Nanobody design against a bacterial YlxR family protein

The target was a bacterial YlxR family protein with this sequence: MKGHIPERTCVGCRRKAPKGQFVRVARAPGGGVSIDPTGRSPGRGAYVCPREGCVRQARKRRALSRALRVEVDEGFYDELLRYVLRLRGPQD

The starting nanobody, numbered sequentially along its chain, was: QVQLQESGGGLVQAGGSLRLSCAVSGITASEYWMYWYRQAPGKQRELVAIIGFFDYTNYADSAKGRFTISRDNTKNTVYLQMDNLKPEDTAVYYCNARDSDGEYWGQGTQVTVSS

Predicted starting complex, target first:
């Protein structure tokens, strides 16, 4: 598959890009939702830009719950927000 | 040398409790997503519990309400408190650490729950 890299869509801003540009959130086969730093965790995945605005928009739209087909609580969005801020700093 | 060493497994009666420990060296446990997995005989390894960078916790459906994951940063150790144990909880329990660069596994600790 030369010249094609799998693309994904940010659940916050809906930008399409190669999947390596996003933070993957994974739902494990038996339940449990986590940030997937390696991108290799098994289960259904959702993708968000590593940017504060995209995380906040995903929270507002309940986008992770829809993408993962499970209720994603406010505590997870707080964890995800702190994670992306750690990666990029506060001047997003 | 990164090392994850589980302990606290053993034989326990149904309805009982155990606390598993995962002693972490070579990395700082609070800088990783930390997981407990288990593998029962004849089954695939399955997620049990998760603790995130900022103490967010999440559980597999089979563990909710009975198991509690926690971390003691002064001891660089992650715990799994297991209450109201059932025979189906019998498995080898593994500690796992992940970040963007890779992951590390412990060697596991056996938990056996008798009826």
């Amino acid at each position: 598959m030369k010249g094609h890299i799998p693309e994904r869509t940010c659940v916050g801003c809906r930008r399409k890009a190669p999947k390596g540009q996003f933070v993957r959130v994974a739902r494990a086969p038996g339940g449990g939702v986590s940030i997937d730093p390696t991108g290799r965790s098994p289960g259904r995945g959702a993708y968000v830009c590593p940017r504060e605005g995209c995380v906040r928009q995903a929270r507002k739209r309940r986008a992770l719950s829809r993408a993962l087909r499970v209720e994603v609580d406010e505590g997870f969005y707080d964890e995800l927000l702190r994670y992306v801020l750690r990666l990029r700093g506060p001047q997003d | 040398q990164v090392q994850l060493q589980e302990s606290g497994g053993g034989l326990v009666q149904a309805g009982g409790s155990l606390r598993l420990s995962c002693a972490v060296s070579g990395i700082t446990a609070s800088e990783y997503w930390m997981y407990w997995y288990r593998q029962a005989p004849g089954k695939q390894r399955e997620l049990v519990a998760i603790i995130g960078f900022f103490d967010y916790t999440n559980y597999a459906d089979s563990a909710k309400g009975r198991f509690t994951i926690s971390r003691d940063n002064t001891k660089n150790t992650v715990y799994l408190q297991m209450d109201n144990l059932k025979p189906e909880d019998t498995a080898v329990y593994y500690c796992n650490a992940r970040d963007s660069d890779g992951e590390y596994w412990g060697q596991g600790t056996q938990v056996t729950v008798s009826s």

Every structure and outcome here comes from a computational prediction, and none was measured at the bench.

Round 1 made the swaps Trp33Phe/Asp55Gly, and the pair was predicted to bind far better than the starting design. In the binder's CDR1, Trp33 had rested against the target's Ser34, Ile35 and Glu79. The smaller Phe33 kept Ile35 and traded the polar partners for Pro37 and Tyr83, plausibly better company for a nonpolar ring. In CDR2, position 55 only grazed target Glu79 before and after, although removing Asp may have eased repulsion between the acids. Neither swap could be credited alone. Both were kept, and this design became the incumbent.

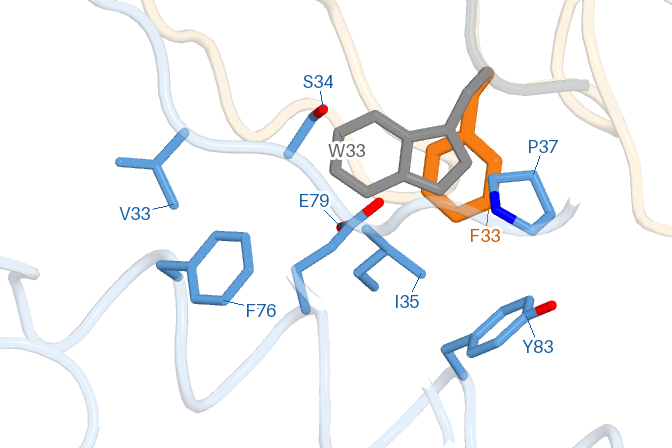
Trp33Phe near target Ile35, Pro37 and Tyr83, with the old side chain gray, the new one orange and target residues blue. Here and below, any dashes link polar atoms that lie close in one sampled model; the description keeps to bonds found in a majority of the models.

Round 2 tried Ser100Arg in CDR3, which outperformed the incumbent in silico. Ser100 had hardly reached target Pro37, whereas Arg100 lay against target Leu87, and binder Arg98 gained contact with target Thr38. Arginine's long hydrocarbon stem can cover a nonpolar residue, so reach probably mattered more than charge. The swap was carried forward.

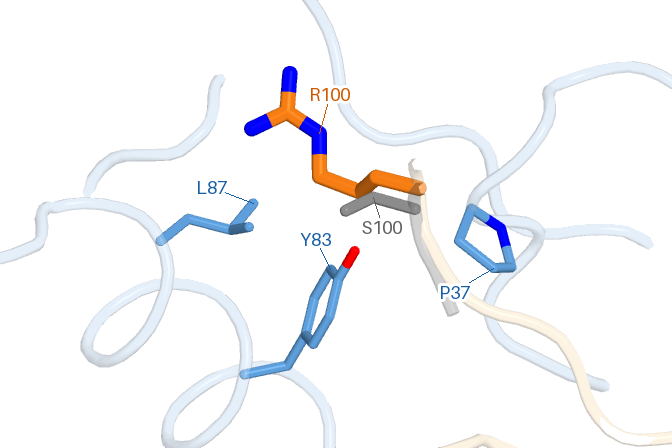
Ser100Arg with target Pro37, Tyr83 and Leu87.

In round 3, Asn58Lys in CDR2 was predicted to weaken binding. Asn58 had sat against target Gly32 and Val33 and hydrogen-bonded to the Val33 backbone. Lys58 formed a salt bridge with target Asp73 instead, and the pose shifted. Binder Phe33 moved from Pro37 and Tyr83 to Ser34 and Phe76, binder Leu47 left Ala28, and binder Tyr37 bonded to the Pro29 backbone. The new contacts apparently did not repay the lost fit, and Asn58 stayed.

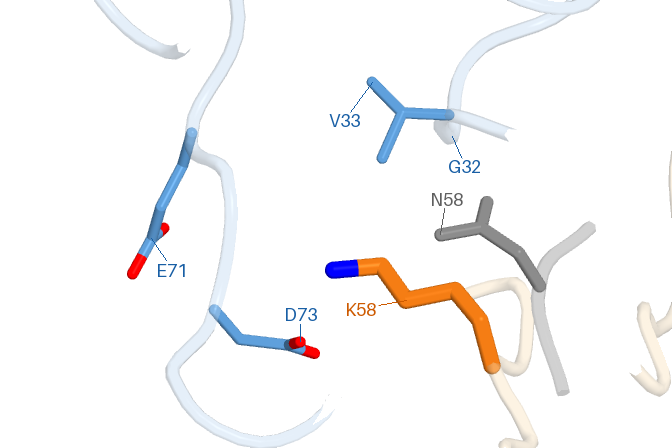
Asn58Lys with target Gly32, Val33 and Asp73.

Round 4 tested Tyr56Leu, also in CDR2, and the variant was predicted to bind far worse. Tyr56 had hydrogen-bonded to target Asp73 while lying against that residue, Gly75, Phe76 and Glu79. With leucine, the complex could not be modelled reliably. Leucine lacks both the flat ring and the hydroxyl, suggesting that greasiness alone was insufficient here. The swap was dropped.

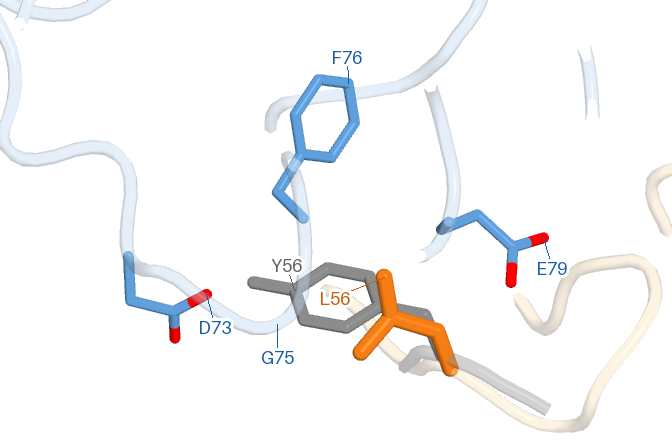
Tyr56Leu laid onto the earlier pose, with target Asp73, Gly75, Phe76 and Glu79.

The CDR2 pair Gly52Tyr/Tyr56Leu, in round 5, underperformed by a wide margin in silico and was discarded. Gly52 had only brushed target Glu79, and the variant had no dependable pose. Since Tyr56Leu had already done this alone, the round showed only that a tyrosine at 52 did not rescue it.

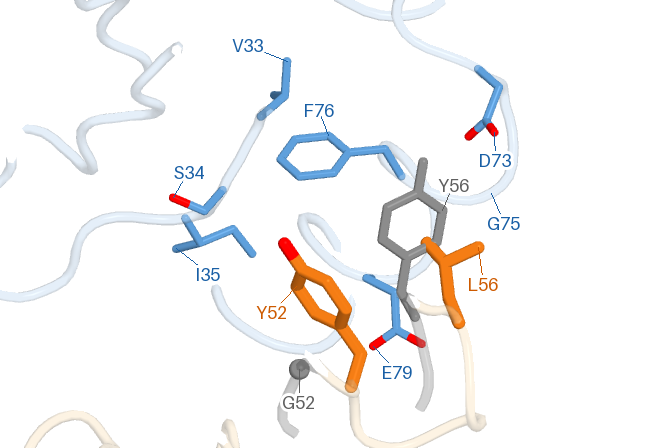
Gly52Tyr/Tyr56Leu with target Ile35, Asp73, Phe76 and Glu79.

Round 6 made the single swap Gly52Lys, which was predicted to weaken binding greatly. Again the placement of the nanobody was uncertain, leaving no new contacts to read. Lysine might seem a natural partner for target Glu79, but nonpolar Ile35 and Phe76 also lay nearby, and burying a charge beside them could be costly. The incumbent stood.

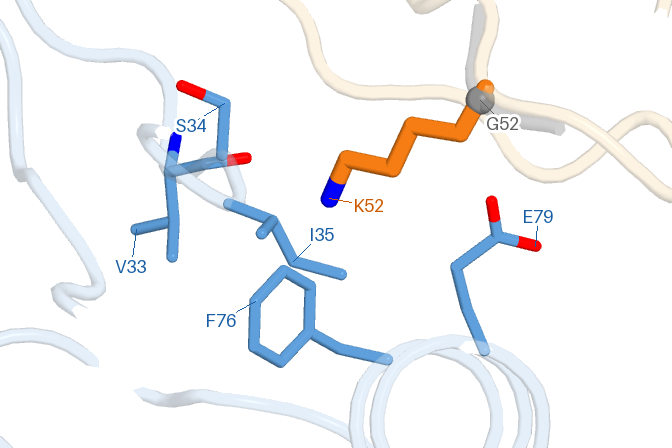
Gly52Lys laid onto the earlier pose, with target Ile35, Phe76 and Glu79.

With Gly102Tyr in CDR3, round 7 left predicted binding about the same. Gly102 had skimmed target Thr38, and Tyr102 found no consistent partner. The added ring seemed to have nothing to cover, and it was not adopted.

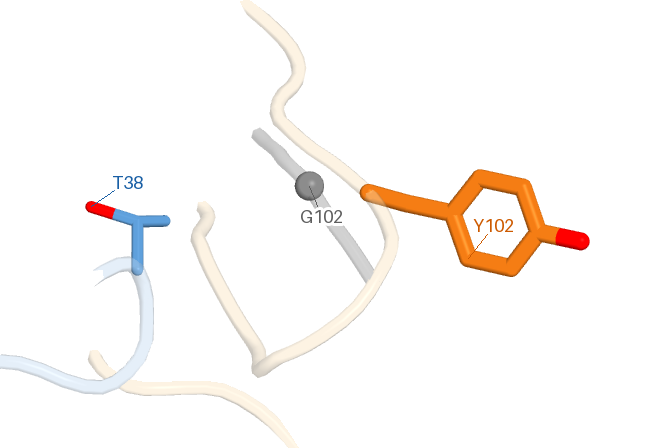
Gly102Tyr with target Thr38.

Round 8 introduced Tyr56Trp, and it was predicted to bind far worse than the incumbent. Trp56 preserved a hydrogen bond to target Asp73 and contact with Gly75, Phe76 and Glu79, and it also reached Val33. However, binder Asn58 lost its packing against Val33, and binder Tyr59 lost its backbone hydrogen bond with target Gly32. The larger ring may have crowded its neighbors off this target strand, so tyrosine was retained.

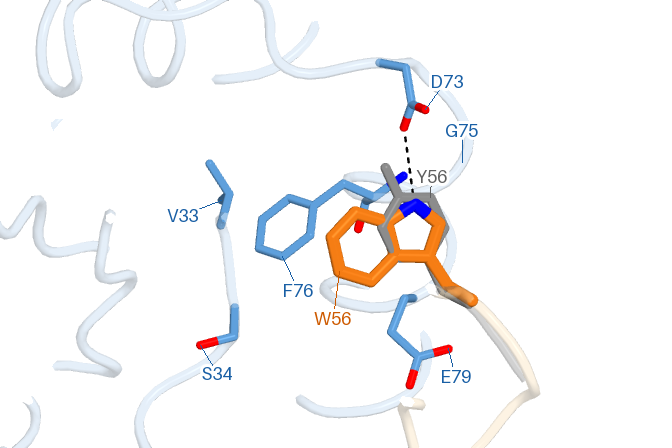
Tyr56Trp with target Val33, Asp73, Phe76 and Glu79.

Tyr56Phe followed in round 9 and underperformed in silico. Phe56 covered the same target residues as tyrosine and showed a backbone hydrogen bond to Glu79, but without a hydroxyl it could not bond to Asp73. The penalty was milder than with leucine or tryptophan, suggesting that a correctly sized ring did much of the work and the hydroxyl added to it. Tyr56 remained.

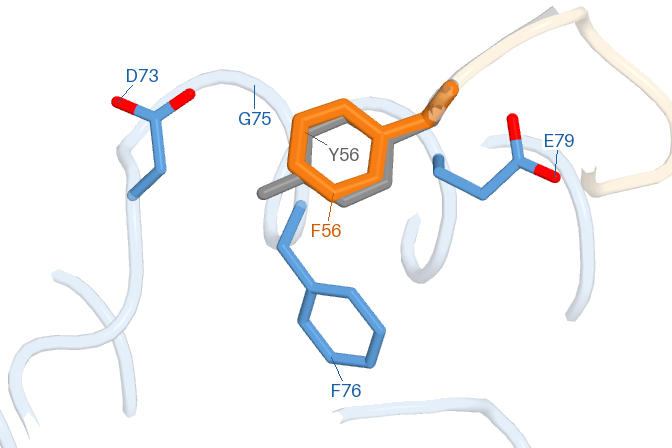
Tyr56Phe with target Asp73, Gly75, Phe76 and Glu79.

Round 10 combined Phe54Tyr/Tyr56Leu in CDR2, a pair predicted to weaken binding sharply. Phe54 had lain against target Glu79, Arg82 and Tyr83, with its backbone bonded to Glu79. The variant docked in a different pose, with Tyr54 against target Pro50 and Arg88, and Leu56 touching and backbone-bonded to Gln21. The loss of Tyr56 could account for the decline, so tyrosine at 54 could not be judged separately. Neither swap was kept.

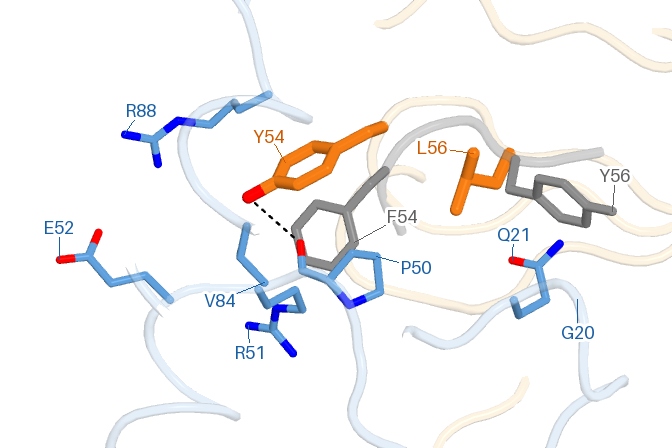
Phe54Tyr/Tyr56Leu, with the old binder laid onto the new pose near target Gln21, Pro50 and Arg88.

In round 11, Gly52Arg/Phe54Ile was predicted to bind much worse and was set aside. No trustworthy pose emerged. Arg52 may have shared lysine's difficulty in placing a charge there, while Ile54 removed the ring that had covered the target helix around Arg82. Either or both could have been responsible.

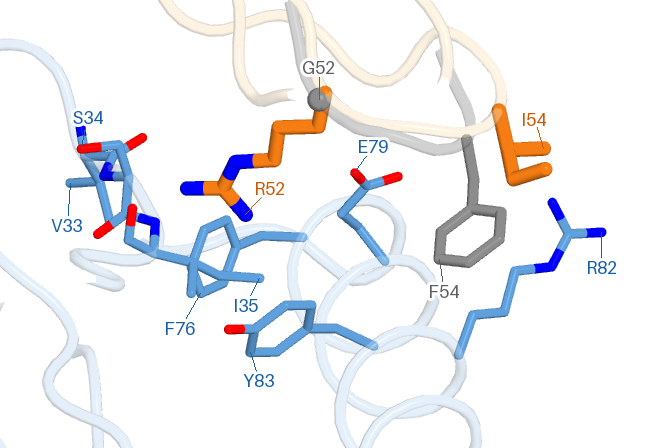
Gly52Arg/Phe54Ile laid onto the earlier pose, with target Phe76, Glu79 and Arg82.

Round 12 brought Phe53Arg/Tyr56Arg into CDR2, and the variant heavily underperformed in silico. Phe53 had leaned on target Tyr83 and Arg86 and bonded to Glu79 through its backbone, whereas Arg53 only grazed Glu79 and Tyr83. Arg56 formed salt bridges with target Asp73 and Glu79, yet binder Phe54 lost both its hydrogen bond and its packing with Glu79. Although the blame could not be divided, charge pairing seemed a poor substitute for a well-seated loop. The incumbent held.

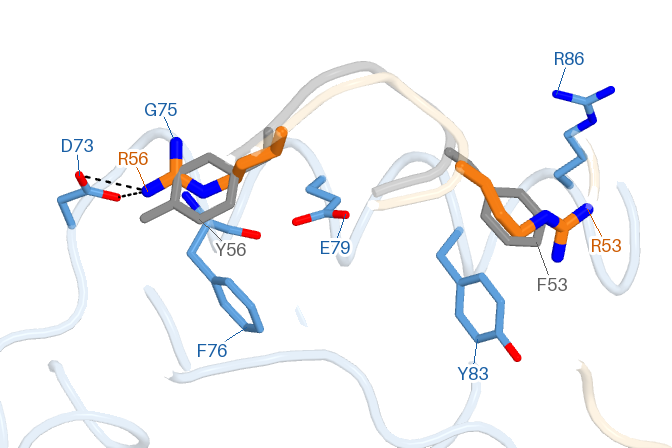
Phe53Arg/Tyr56Arg with target Asp73, Glu79, Tyr83 and Arg86.

Arg98Tyr, the CDR3 swap of round 13, was predicted to bind far worse. Both side chains lay against target Pro37 and Thr38, but arginine's hydrogen bond to Ser41 gave way to a tyrosine bond to Thr38. A flexible, charged side chain may have suited this loop better than a rigid ring, though the contacts hardly explained so large a drop. Arg98 stayed.

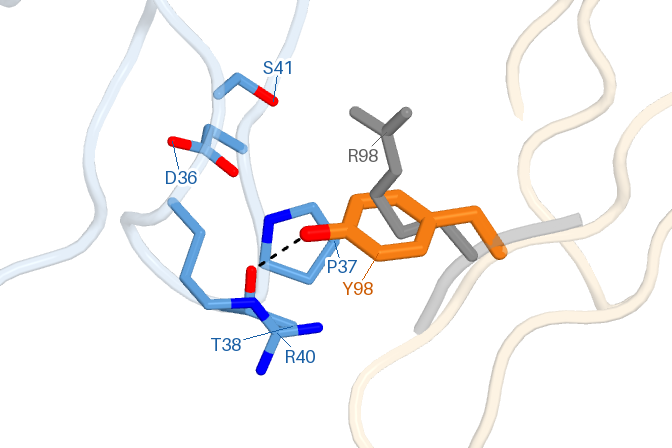
Arg98Tyr with target Pro37, Thr38 and Ser41.

Round 14 tried Phe53Leu, which was predicted to strengthen binding. Leu53 preserved the backbone bond to target Glu79 and the packing against Tyr83 and Arg86, while binder Phe54 gained contact with Arg86. A smaller hydrophobic side chain may have let its neighbor settle closer to the helix. This design became the incumbent.

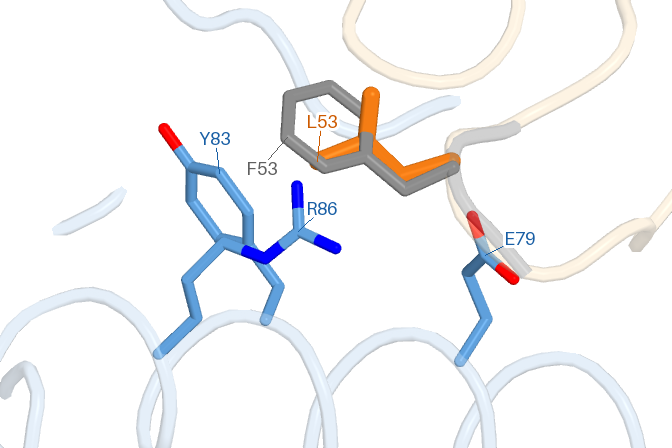
Phe53Leu with target Glu79, Tyr83 and Arg86.

In round 15, Asp101Glu in CDR3 performed about as well as the incumbent in silico. Neither acid made lasting contact with the target, so the extra length presumably had nothing to act on. Asp101 was left in place.

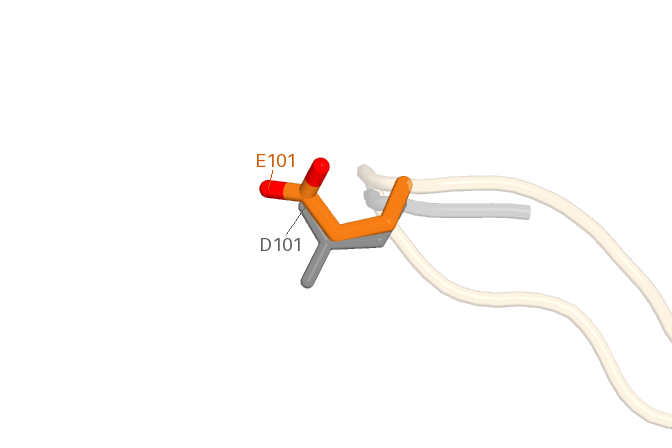
Asp101Glu, with no target residue close enough to draw.

Round 16 made the swap Leu53Thr, and the variant was predicted to bind worse. The backbone bond to target Glu79 survived, but Thr53 no longer packed against Tyr83 or Arg86, and binder Arg98 lost contact with target Pro37. Threonine was probably too short and polar to cover what leucine and phenylalanine had covered. Leu53 was retained.

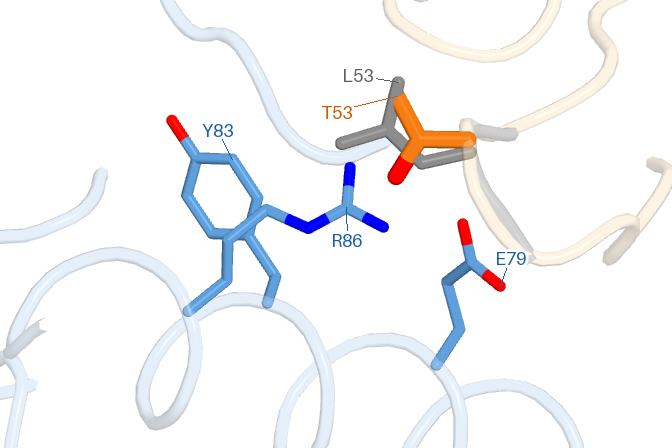
Leu53Thr with target Glu79, Tyr83 and Arg86.

Gly52Leu, in round 17, outperformed the incumbent in silico. Where glycine had scarcely touched the target, Leu52 nestled against Ile35, Phe76 and Glu79. Binder Tyr35 also gained a hydrogen bond to target Ser34, and the Gly55 backbone gained one to Glu79. There was evidently room for a side chain here, which suggested that lysine's trouble had been charge or shape more than bulk. The swap joined the incumbent.

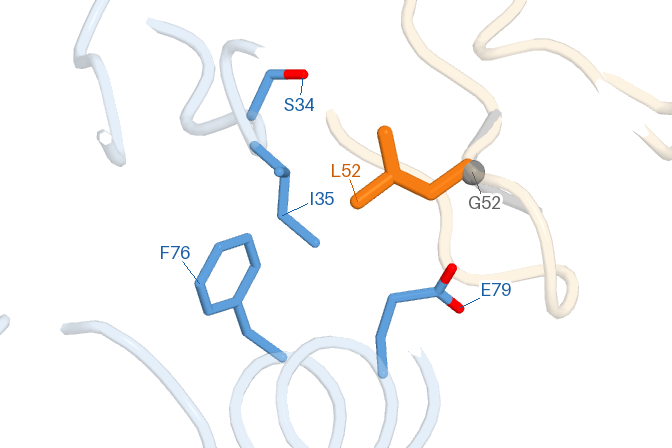
Gly52Leu with target Ser34, Ile35, Phe76 and Glu79.

Round 18 tested Asp99Val in CDR3, which was predicted to weaken binding. Both residues merely brushed target Pro37 and Thr38. Elsewhere, binder Ser30 gained a backbone bond to target Arg86, while binder Arg98 lost its packing on Pro37. Valine may have altered the loop's shape, but the contacts gave no firm explanation. It was not kept.

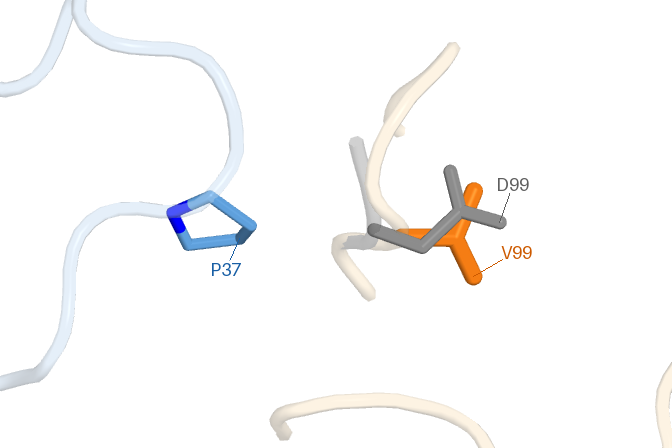
Asp99Val with target Pro37.

In round 19, Arg98Phe underperformed in silico and was dropped. Phe98 still covered target Pro37 and Thr38 but could not hydrogen-bond to Ser41, and binder Arg100 lost contact with target Leu87. Both aromatic replacements had given up the Ser41 bond, pointing to it as part of arginine's value.

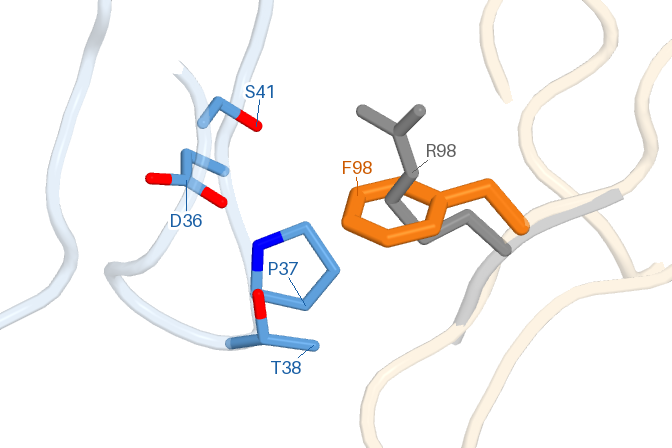
Arg98Phe with target Pro37, Thr38 and Ser41.

The best design overall was the incumbent from round 17, carrying Trp33Phe/Gly52Leu/Phe53Leu/Asp55Gly/Ser100Arg. It had a confidently modelled interface and was predicted to bind far better than the starting nanobody. Its sequence was: QVQLQESGGGLVQAGGSLRLSCAVSGITASEYFMYWYRQAPGKQRELVAIILLFGYTNYADSAKGRFTISRDNTKNTVYLQMDNLKPEDTAVYYCNARDRDGEYWGQGTQVTVSS

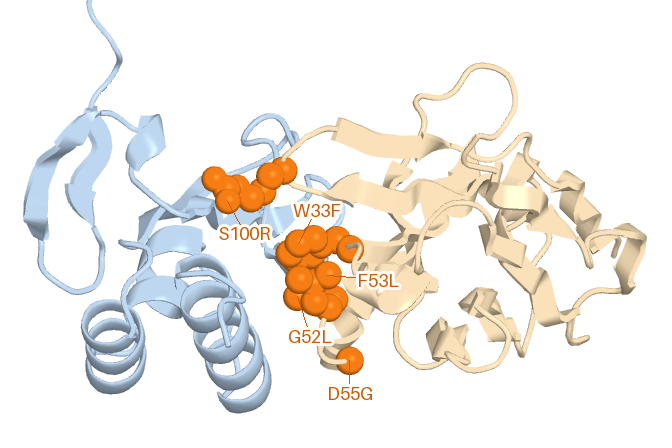
The final complex, with the target pale blue, the binder pale orange and side chains that differ from the start as orange spheres.

For this target, the predictions favored an interface centered on CDR2, with the binder's backbone at 53 through 56 hydrogen-bonded to target Glu79. They preferred tyrosine at 56, bonded to Asp73 and lying against Gly75 and Phe76. They also favored leucine at 52 against Ile35 and Phe76, and leucine at 53 against Tyr83. Phe54 covered the helix out to Arg86, though it was never changed alone, and Phe33 and Gly55 were supported only as a pair. Binder Asn58, Tyr59 and Asp61 held the target backbone between Gly30 and Val33. In CDR3, arginine was favored both at 98, reaching Ser41, and at 100, reaching Leu87.

The predictions disfavored chasing the target's acids with positive charges at 52, 56 or 58, even where salt bridges formed. They also went against resizing Tyr56 or removing its hydroxyl, a short polar residue at 53, aromatic rings at 98 and valine at 99, while the swaps at 101 and 102 brought nothing. What they rewarded was added nonpolar contact that left the existing hydrogen bonds intact.